Student: The target is phosphoribosyl-AMP cyclohydrolase.

Target sequence: MVELDFEKLGGLIPVIAQDYKTNEVLMMAFMNSESWEMTAKTGYVHYWSRSRNCLWKKGESSGNIQEVKEIRVDCDSDCILIKINQIGDAACHTGYRSCFYKKVEGDKIIISGSKVFDPAEKYAGVNGDIK

Starting antibody Fv, each chain numbered sequentially: VH: EVQLQESGPSLVKPSQTLSLTCSVTGDSKDFFHWSWIRKFPGNKLEYMGYINNFGFIEYHPSLKSRISITRDTSKNQHYLQLSSVTTEDTATYYCANMGEKYWGEGTLVTVSA VL: DIVLTQSPATLSVTPGDSVSLSCRASQSVGSYLHWYQQKSHESPRLLIKYAKTLESGIPSRFSGSGSGTDFTLSINSVETEDFGMYFCQQVYELPRTFGGGTKLEIK

Computed backbone of the complex, before any changes:
Amino acid sequence: MVELDFEKLGGLIPVIAQDYKTNEVLMMAFMNSESWEMTAKTGYVHYWSRSRNCLWKKGESSGNIQEVKEIRVDCDSDCILIKINQIGDAACHTGYRSCFYKKVEGDKIIISGSKVFDPAEKYAGVNGDIK
Amino acid sequence: EVQLQESGPSLVKPSQTLSLTCSVTGDSKDFFHWSWIRKFPGNKLEYMGYINNFGFIEYHPSLKSRISITRDTSKNQHYLQLSSVTTEDTATYYCANMGEKYWGEGTLVTVSA
Amino acid sequence: DIVLTQSPATLSVTPGDSVSLSCRASQSVGSYLHWYQQKSHESPRLLIKYAKTLESGIPSRFSGSGSGTDFTLSINSVETEDFGMYFCQQVYELPRTFGGGTKLEIK
């Protein structure tokens, strides 16, 4: 198994998820050693949820699962680029293809991205408590 | 066009090792899991296990002591070995890939004295 | 092991009918459930992946729904080519398991 430097960020490494066909950057998250092993082993992307302090099997309930196609490690082994097939076409819970749909322009934020679904329409009958 | 094809013996005696080869033709650059599935008489399907691009191997726990899945990327092949077979291992054996999107044609293996 | 229970075991219909096939998991599998069709003397064909995603090349009359423990494969207006066996599979945890199947047959 590839050796990664988890020490720099207290047991975590940053992970960039990139569309394997278009090279679009879809999202960034974190892995610890457990979520890294589960990702490499299963071919399904697992992140580490810092807020919940647990394994995050991406898309488990939403169906927006991320299939691993290729993994690249940066030059000092403390960051991962994962090329993925994004099931359900949206990487972001807001309905956008990419979580990076907000563009900085001067001192303003403008929306500049591809919306795949409207969360209000998709989750209208299942909106629950927000934590 | 991608095609998978199983090859190996159709008849194996009890206590012997069953050895099968899966050969892939066509563009397989996106393949990730090289897996084996079998179908018993009576239409029961069993996922036997896989080997992936990183060399990780996962086996069905009931088979773990007698199964081996390996691959040869230069030949675009992966292999199944199942040791100490009994008549209960009689099944149609399939190789598969890409989350079981691609399946071989299947090969019937009979275990009989 | 996660057990998948498919019902009914056999479903007899006339071409043009719309049908629903059930798959129930013994514990939550989230959205990690696939549906396959297998006709006589053929290999399984992936229809639906991850509960709801239609595989490319599969006719739009097929659809999937559900999450957690209860899943449904729907066929809107069954065609003669649709008769055969249908299996669900969970890929949530090892061992990956299949349901016992539903036979869709002509009435």

All structures and binding outcomes here are computational predictions, with no assay behind them.

Does H:D30N/L:Y50L, on the heavy and light chains respectively, strengthen the hold on the target?

Tutor: No, predicted binding stays roughly where it was. L:Y50 lies against the target's Y44, I65, E67 and I87. Leucine keeps that packing but loses the hydrogen bond to E67, so hydrophobic bulk may matter more here than the hydroxyl. H:D30 only grazes the target, and asparagine finds no lasting contact. We keep the starting sequence as the working design.

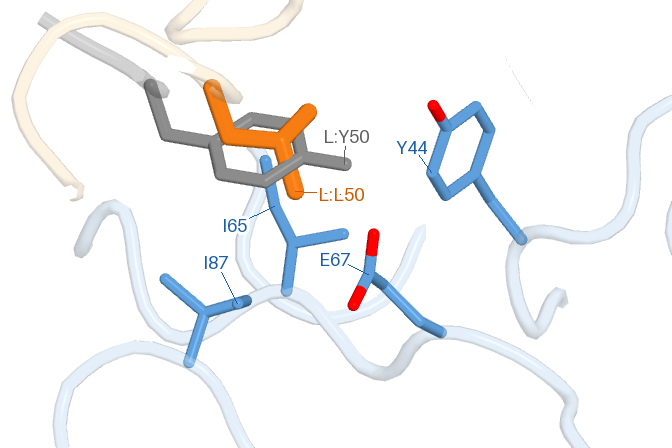
L:Y50L beside the target's Y44, I65, E67 and I87, with the old side chain gray, the new one orange and target residues blue. The close-ups each come from a single predicted structure, whose polar contacts are dashed; the discussion ignores those that don't recur across predictions.

Student: Could L:G30R/L:S31G cost the binder some grip?

Tutor: Yes, the predicted grip loosens sharply, and no reliable binding arrangement emerges. In CDR-L1, L:S31 hydrogen-bonds to the target backbone at E60 and S61. Glycine may make this loop too flexible, or arginine may crowd it. The pair doesn't separate those possibilities.

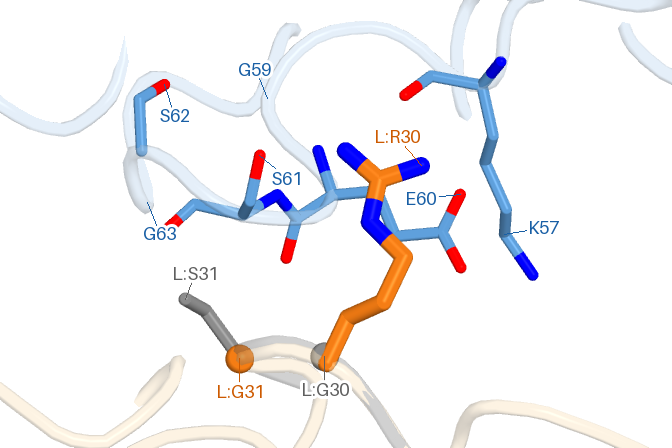
L:G30R/L:S31G laid onto the earlier pose, near target residues K57 and G59 through G63.

Student: Is H:F56N/L:Y92D an upgrade?

Tutor: No, a steep predicted downgrade, with no convincing complex. H:F56 rests on the target's M1, A40 and K41, while L:Y92 contacts K57 and hydrogen-bonds to E60. Both rings give way to small polar groups, and the aspartate might also repel E60.

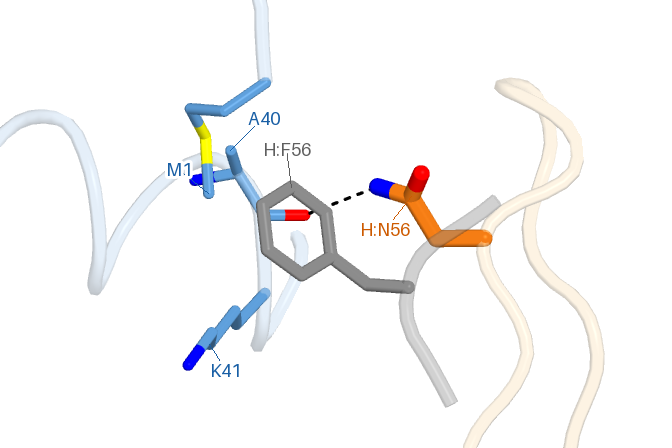
H:F56N with the target's M1, A40 and K41.

Student: What does H:N52Y/L:G30W do to the strength of the complex?

Tutor: It is predicted to weaken it greatly, leaving the docking uncertain. H:N52 in CDR-H2 hydrogen-bonds to the target backbone at A40 and K41, a close fit that tyrosine probably cannot copy. But L:G30, which just brushes the target's E60, again becomes bulky, so either substitution could be responsible.

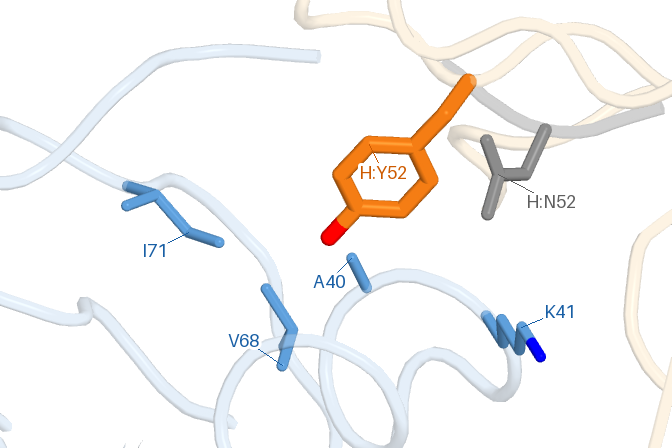
H:N52Y with the target's A40, K41, V68 and I71.

Student: Can the L:Y32G mutant out-bind the working design?

Tutor: No, it falls far short in the prediction, with no dependable placement. This tyrosine touches the target's Y44, K57, E60 and I65 and hydrogen-bonds to the K58 backbone. Since removing it is enough to do the damage, it looks like an anchor.

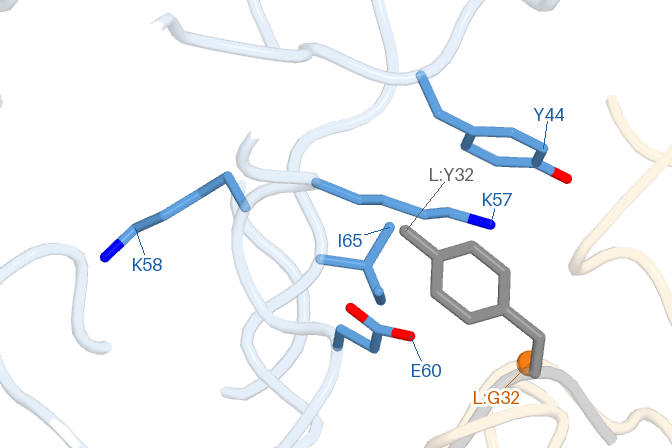
L:Y32G with the target's Y44, K57, K58, E60 and I65.

Student: Imagine a version differing only by H:F32V/L:Y32H. How would its affinity compare?

Tutor: Predicted affinity is comparable. Histidine loses the target's K58 and E60 but still covers Y44, K57 and I65, suggesting that a flat ring supplies most of what this site needs. H:F32 lies on the target's G43 and V68, whereas valine meets K69. The working design stays.

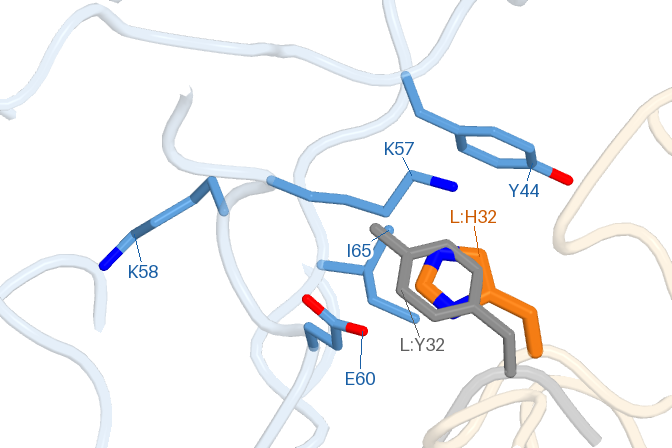
L:Y32H with the target's Y44, K57, K58, E60 and I65.

Student: Does H:K29E/H:F32I strengthen the hold?

Tutor: Yes, it strengthens predicted binding, and this mutant becomes the working design. Like valine, H:I32 trades the target's G43 and V68 for K69. Neither residue at H:29 makes a stable contact, and the light chain loses some contact with the target's E60. The contacts don't explain the gain, and neither substitution can take sole credit.

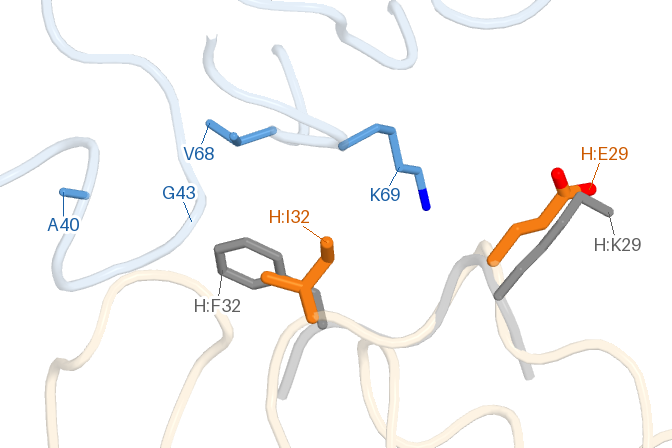
H:K29E/H:F32I with the target's A40, G43, V68 and K69.

Student: Could L:V91T cost some grip?

Tutor: No, the modelled grip tightens. Valine in CDR-L3 already sits against the target's Y44. Threonine has nearly the same shape, so it keeps that contact while its hydroxyl adds a hydrogen bond to Y44, the likely source of the gain. L:L94 also settles against the target's K41. We carry L:V91T forward.

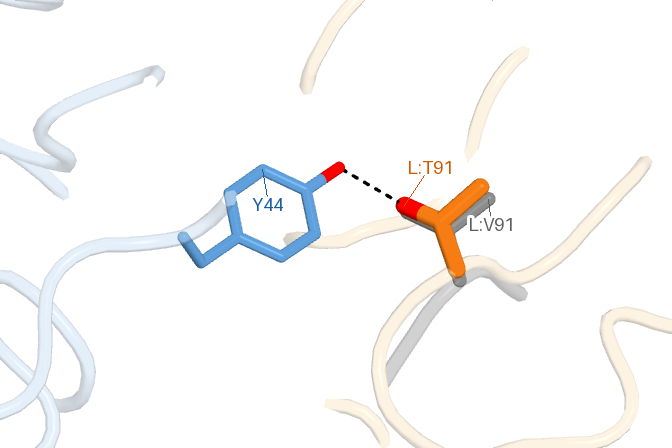
L:V91T beside the target's Y44.

Student: Is H:Y50F/L:Y32K an upgrade?

Tutor: No, a large predicted downgrade, without a credible bound position. Phenylalanine lacks the hydroxyl with which H:Y50 bonds to the target's K41 backbone. Lysine removes the L:32 ring and would bring a positive charge near the target's K57. Given L:Y32G, the lysine is the stronger suspect.

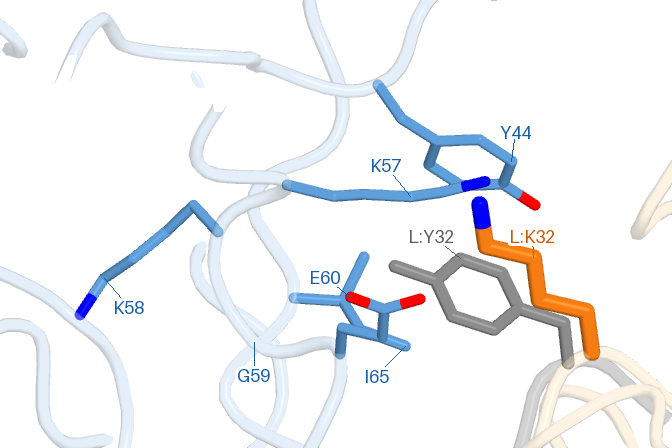
L:Y32K laid onto the earlier pose, with the target's Y44, K57 through E60, and I65.

Student: What does H:D30H/H:Y50I do to the strength of the complex?

Tutor: Nothing notable in the prediction, so neither is kept. H:H30 packs against the target's Y20 and K69, which aspartate hardly reaches, and H:E100 gains a salt bridge to K69. H:I50 gives up the hydrogen bond to the target's K41. That bond seems dispensable, though gains may be masking its loss.

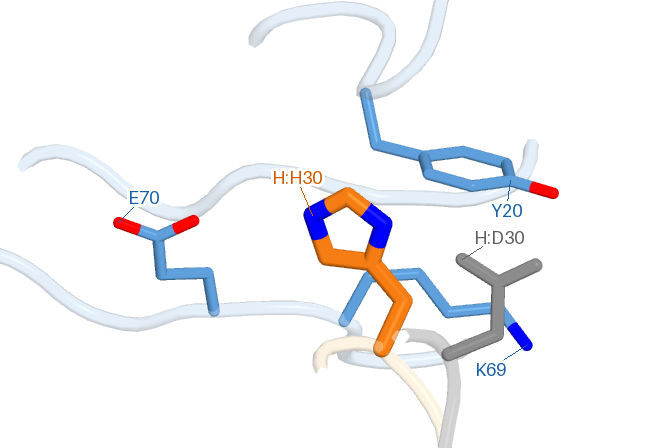
H:D30H with the target's Y20, K69 and E70.

Student: Can the H:D30Y/H:F56Y mutant out-bind the working design?

Tutor: Yes, it is predicted to, and it becomes the working design. H:Y30 lays a ring against the target's Y20 and K69. H:Y56 keeps phenylalanine's contacts with the target's A40 and K41 and also reaches M1 and E37. Broader packing plausibly explains the gain, although the two contributions can't be separated. It comes despite H:E29 now lying near the target's similarly charged E70.

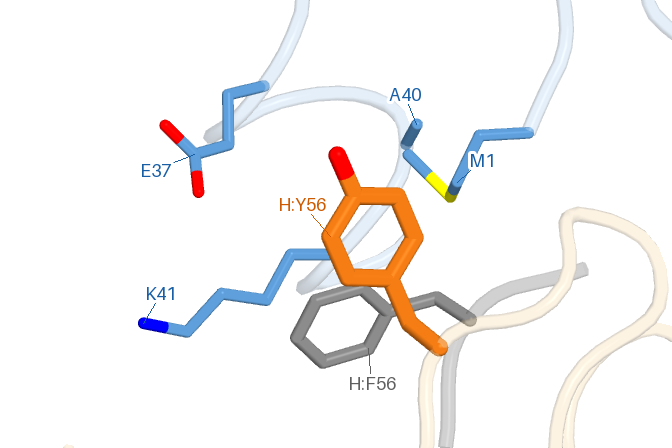
H:F56Y with the target's M1, E37, A40 and K41.

Student: Imagine changing only H:H33F. How would affinity compare?

Tutor: Computed affinity is roughly unchanged. Histidine touches the target's T42, and phenylalanine extends that contact to G43, but H:N52 loses its hydrogen bond to the K41 backbone. The effects may cancel, and histidine stays.

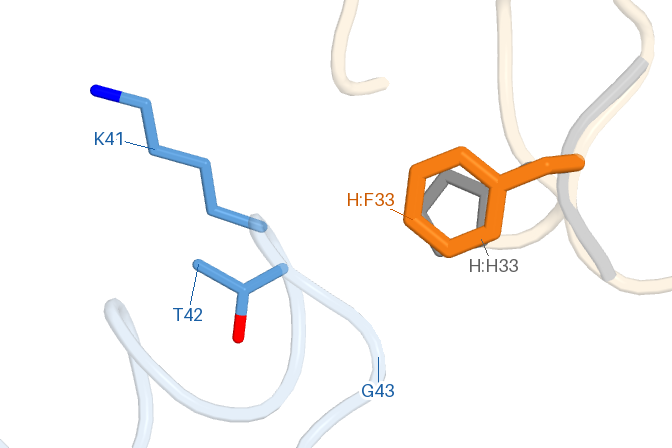
H:H33F with the target's K41, T42 and G43.

Student: Does L:Y50D/L:L94V strengthen the hold?

Tutor: No, predicted binding gets much weaker, and the binder shifts position. L:Y50 covers the target's Y44, I65, E67 and I87, hydrogen-bonding to Y44 and E67. Aspartate abandons all that for a salt bridge to K57, and H:Y30 comes away from the target's Y20 and K69. L:94 only skims the target's K41 either way. Since leucine was tolerated at L:50, lost hydrophobic packing is the likelier cause.

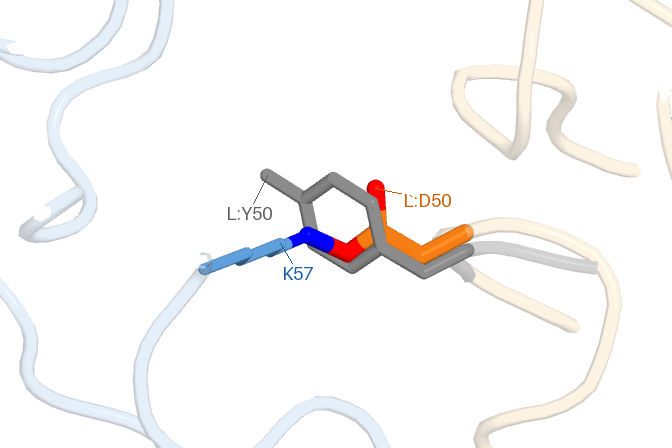
L:Y50D near the target's K57, with the old binder laid onto the new pose.

Student: Could H:E100G/L:Y92N cost some grip?

Tutor: No, the predicted grip stays about as before, and so does the working design. Glycine in CDR-H3 gives up the salt bridge to the target's K69. L:N92 hydrogen-bonds to the target's K57 but loses tyrosine's contacts with E60. Meanwhile L:S31 regains bonds to the E60 backbone and H:M98 meets the target's Y44, perhaps compensating. So the L:92 ring appears optional, and the trouble with H:F56N/L:Y92D more likely lies in the added charge or at H:56.

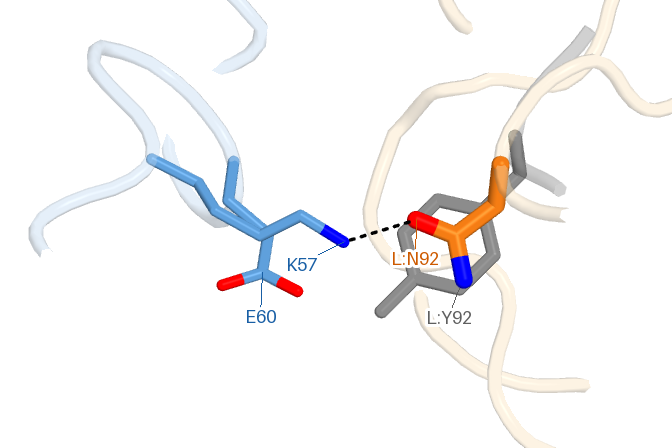
L:Y92N with the target's K57 and E60.

Student: Is H:Y56I/L:Y32S an upgrade?

Tutor: No, a severe predicted downgrade, with no trustworthy docking. It removes the ring spanning the target's M1, E37, A40 and K41, along with the one on Y44, K57 and I65. Serine at L:32 could explain this alone, so the need for a ring at H:56 remains unproven.

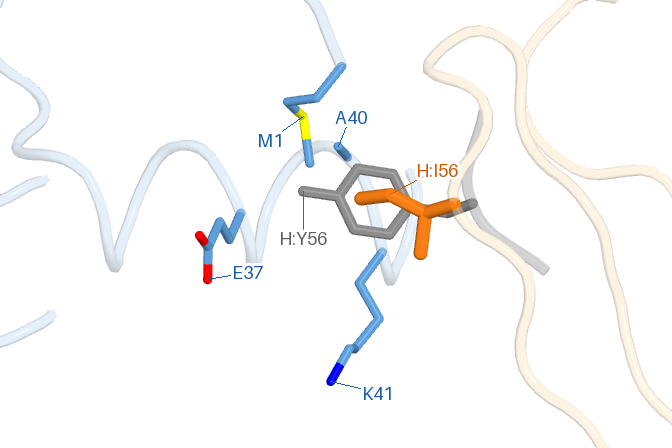
H:Y56I with the target's M1, E37, A40 and K41.

Student: Which design comes out best overall?

Tutor: The one carrying H:K29E/H:D30Y/H:F32I/H:F56Y/L:V91T. It is predicted to bind far better than the start, with moderate confidence in the modelled interface.

Final sequence: VH: EVQLQESGPSLVKPSQTLSLTCSVTGDSEYFIHWSWIRKFPGNKLEYMGYINNFGYIEYHPSLKSRISITRDTSKNQHYLQLSSVTTEDTATYYCANMGEKYWGEGTLVTVSA VL: DIVLTQSPATLSVTPGDSVSLSCRASQSVGSYLHWYQQKSHESPRLLIKYAKTLESGIPSRFSGSGSGTDFTLSINSVETEDFGMYFCQQTYELPRTFGGGTKLEIK

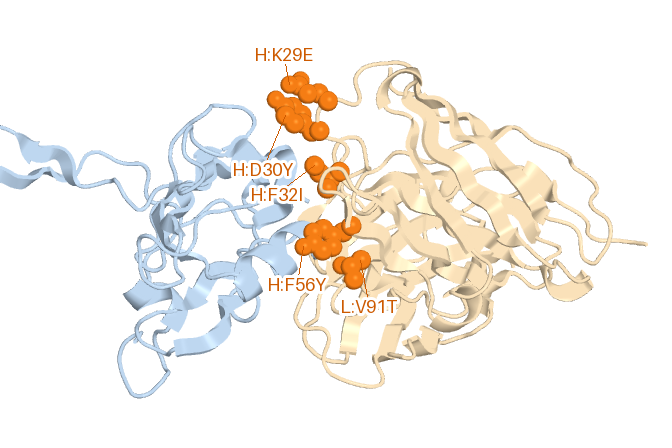
The whole final complex, with the target pale blue, the binder pale orange and side chains that differ from the start as orange spheres.

Student: What does this target want from a binder?

Tutor: Around the target's Y44 and I65, the predictions favor a ring at L:32, either tyrosine or histidine, and hydrophobic bulk at L:50, either tyrosine or leucine. They also favor threonine at L:91, which both packs and hydrogen-bonds to Y44. This last preference and the cost of glycine at L:32 are the clearest lessons, because each rests on a single substitution.

Around the target's A40 and K41, the best design uses H:N52 for backbone hydrogen bonds, H:F54 and H:Y56 for packing, and H:E58 for a salt bridge, though H:54 and H:58 are never varied. At the target's K69, it places H:Y30 and H:I32, each adopted as half of a pair.

The predictions argue against small or charged residues at L:32 and aspartate at L:50. More tentatively, they discourage bulk at L:30 or H:52, glycine at L:31, aspartate at L:92 and losing the ring at H:56. Several individual hydrogen bonds and the salt bridge to the target's K69 appear replaceable, so the predictions favor preserving the packing first and adding polar contacts that leave it intact.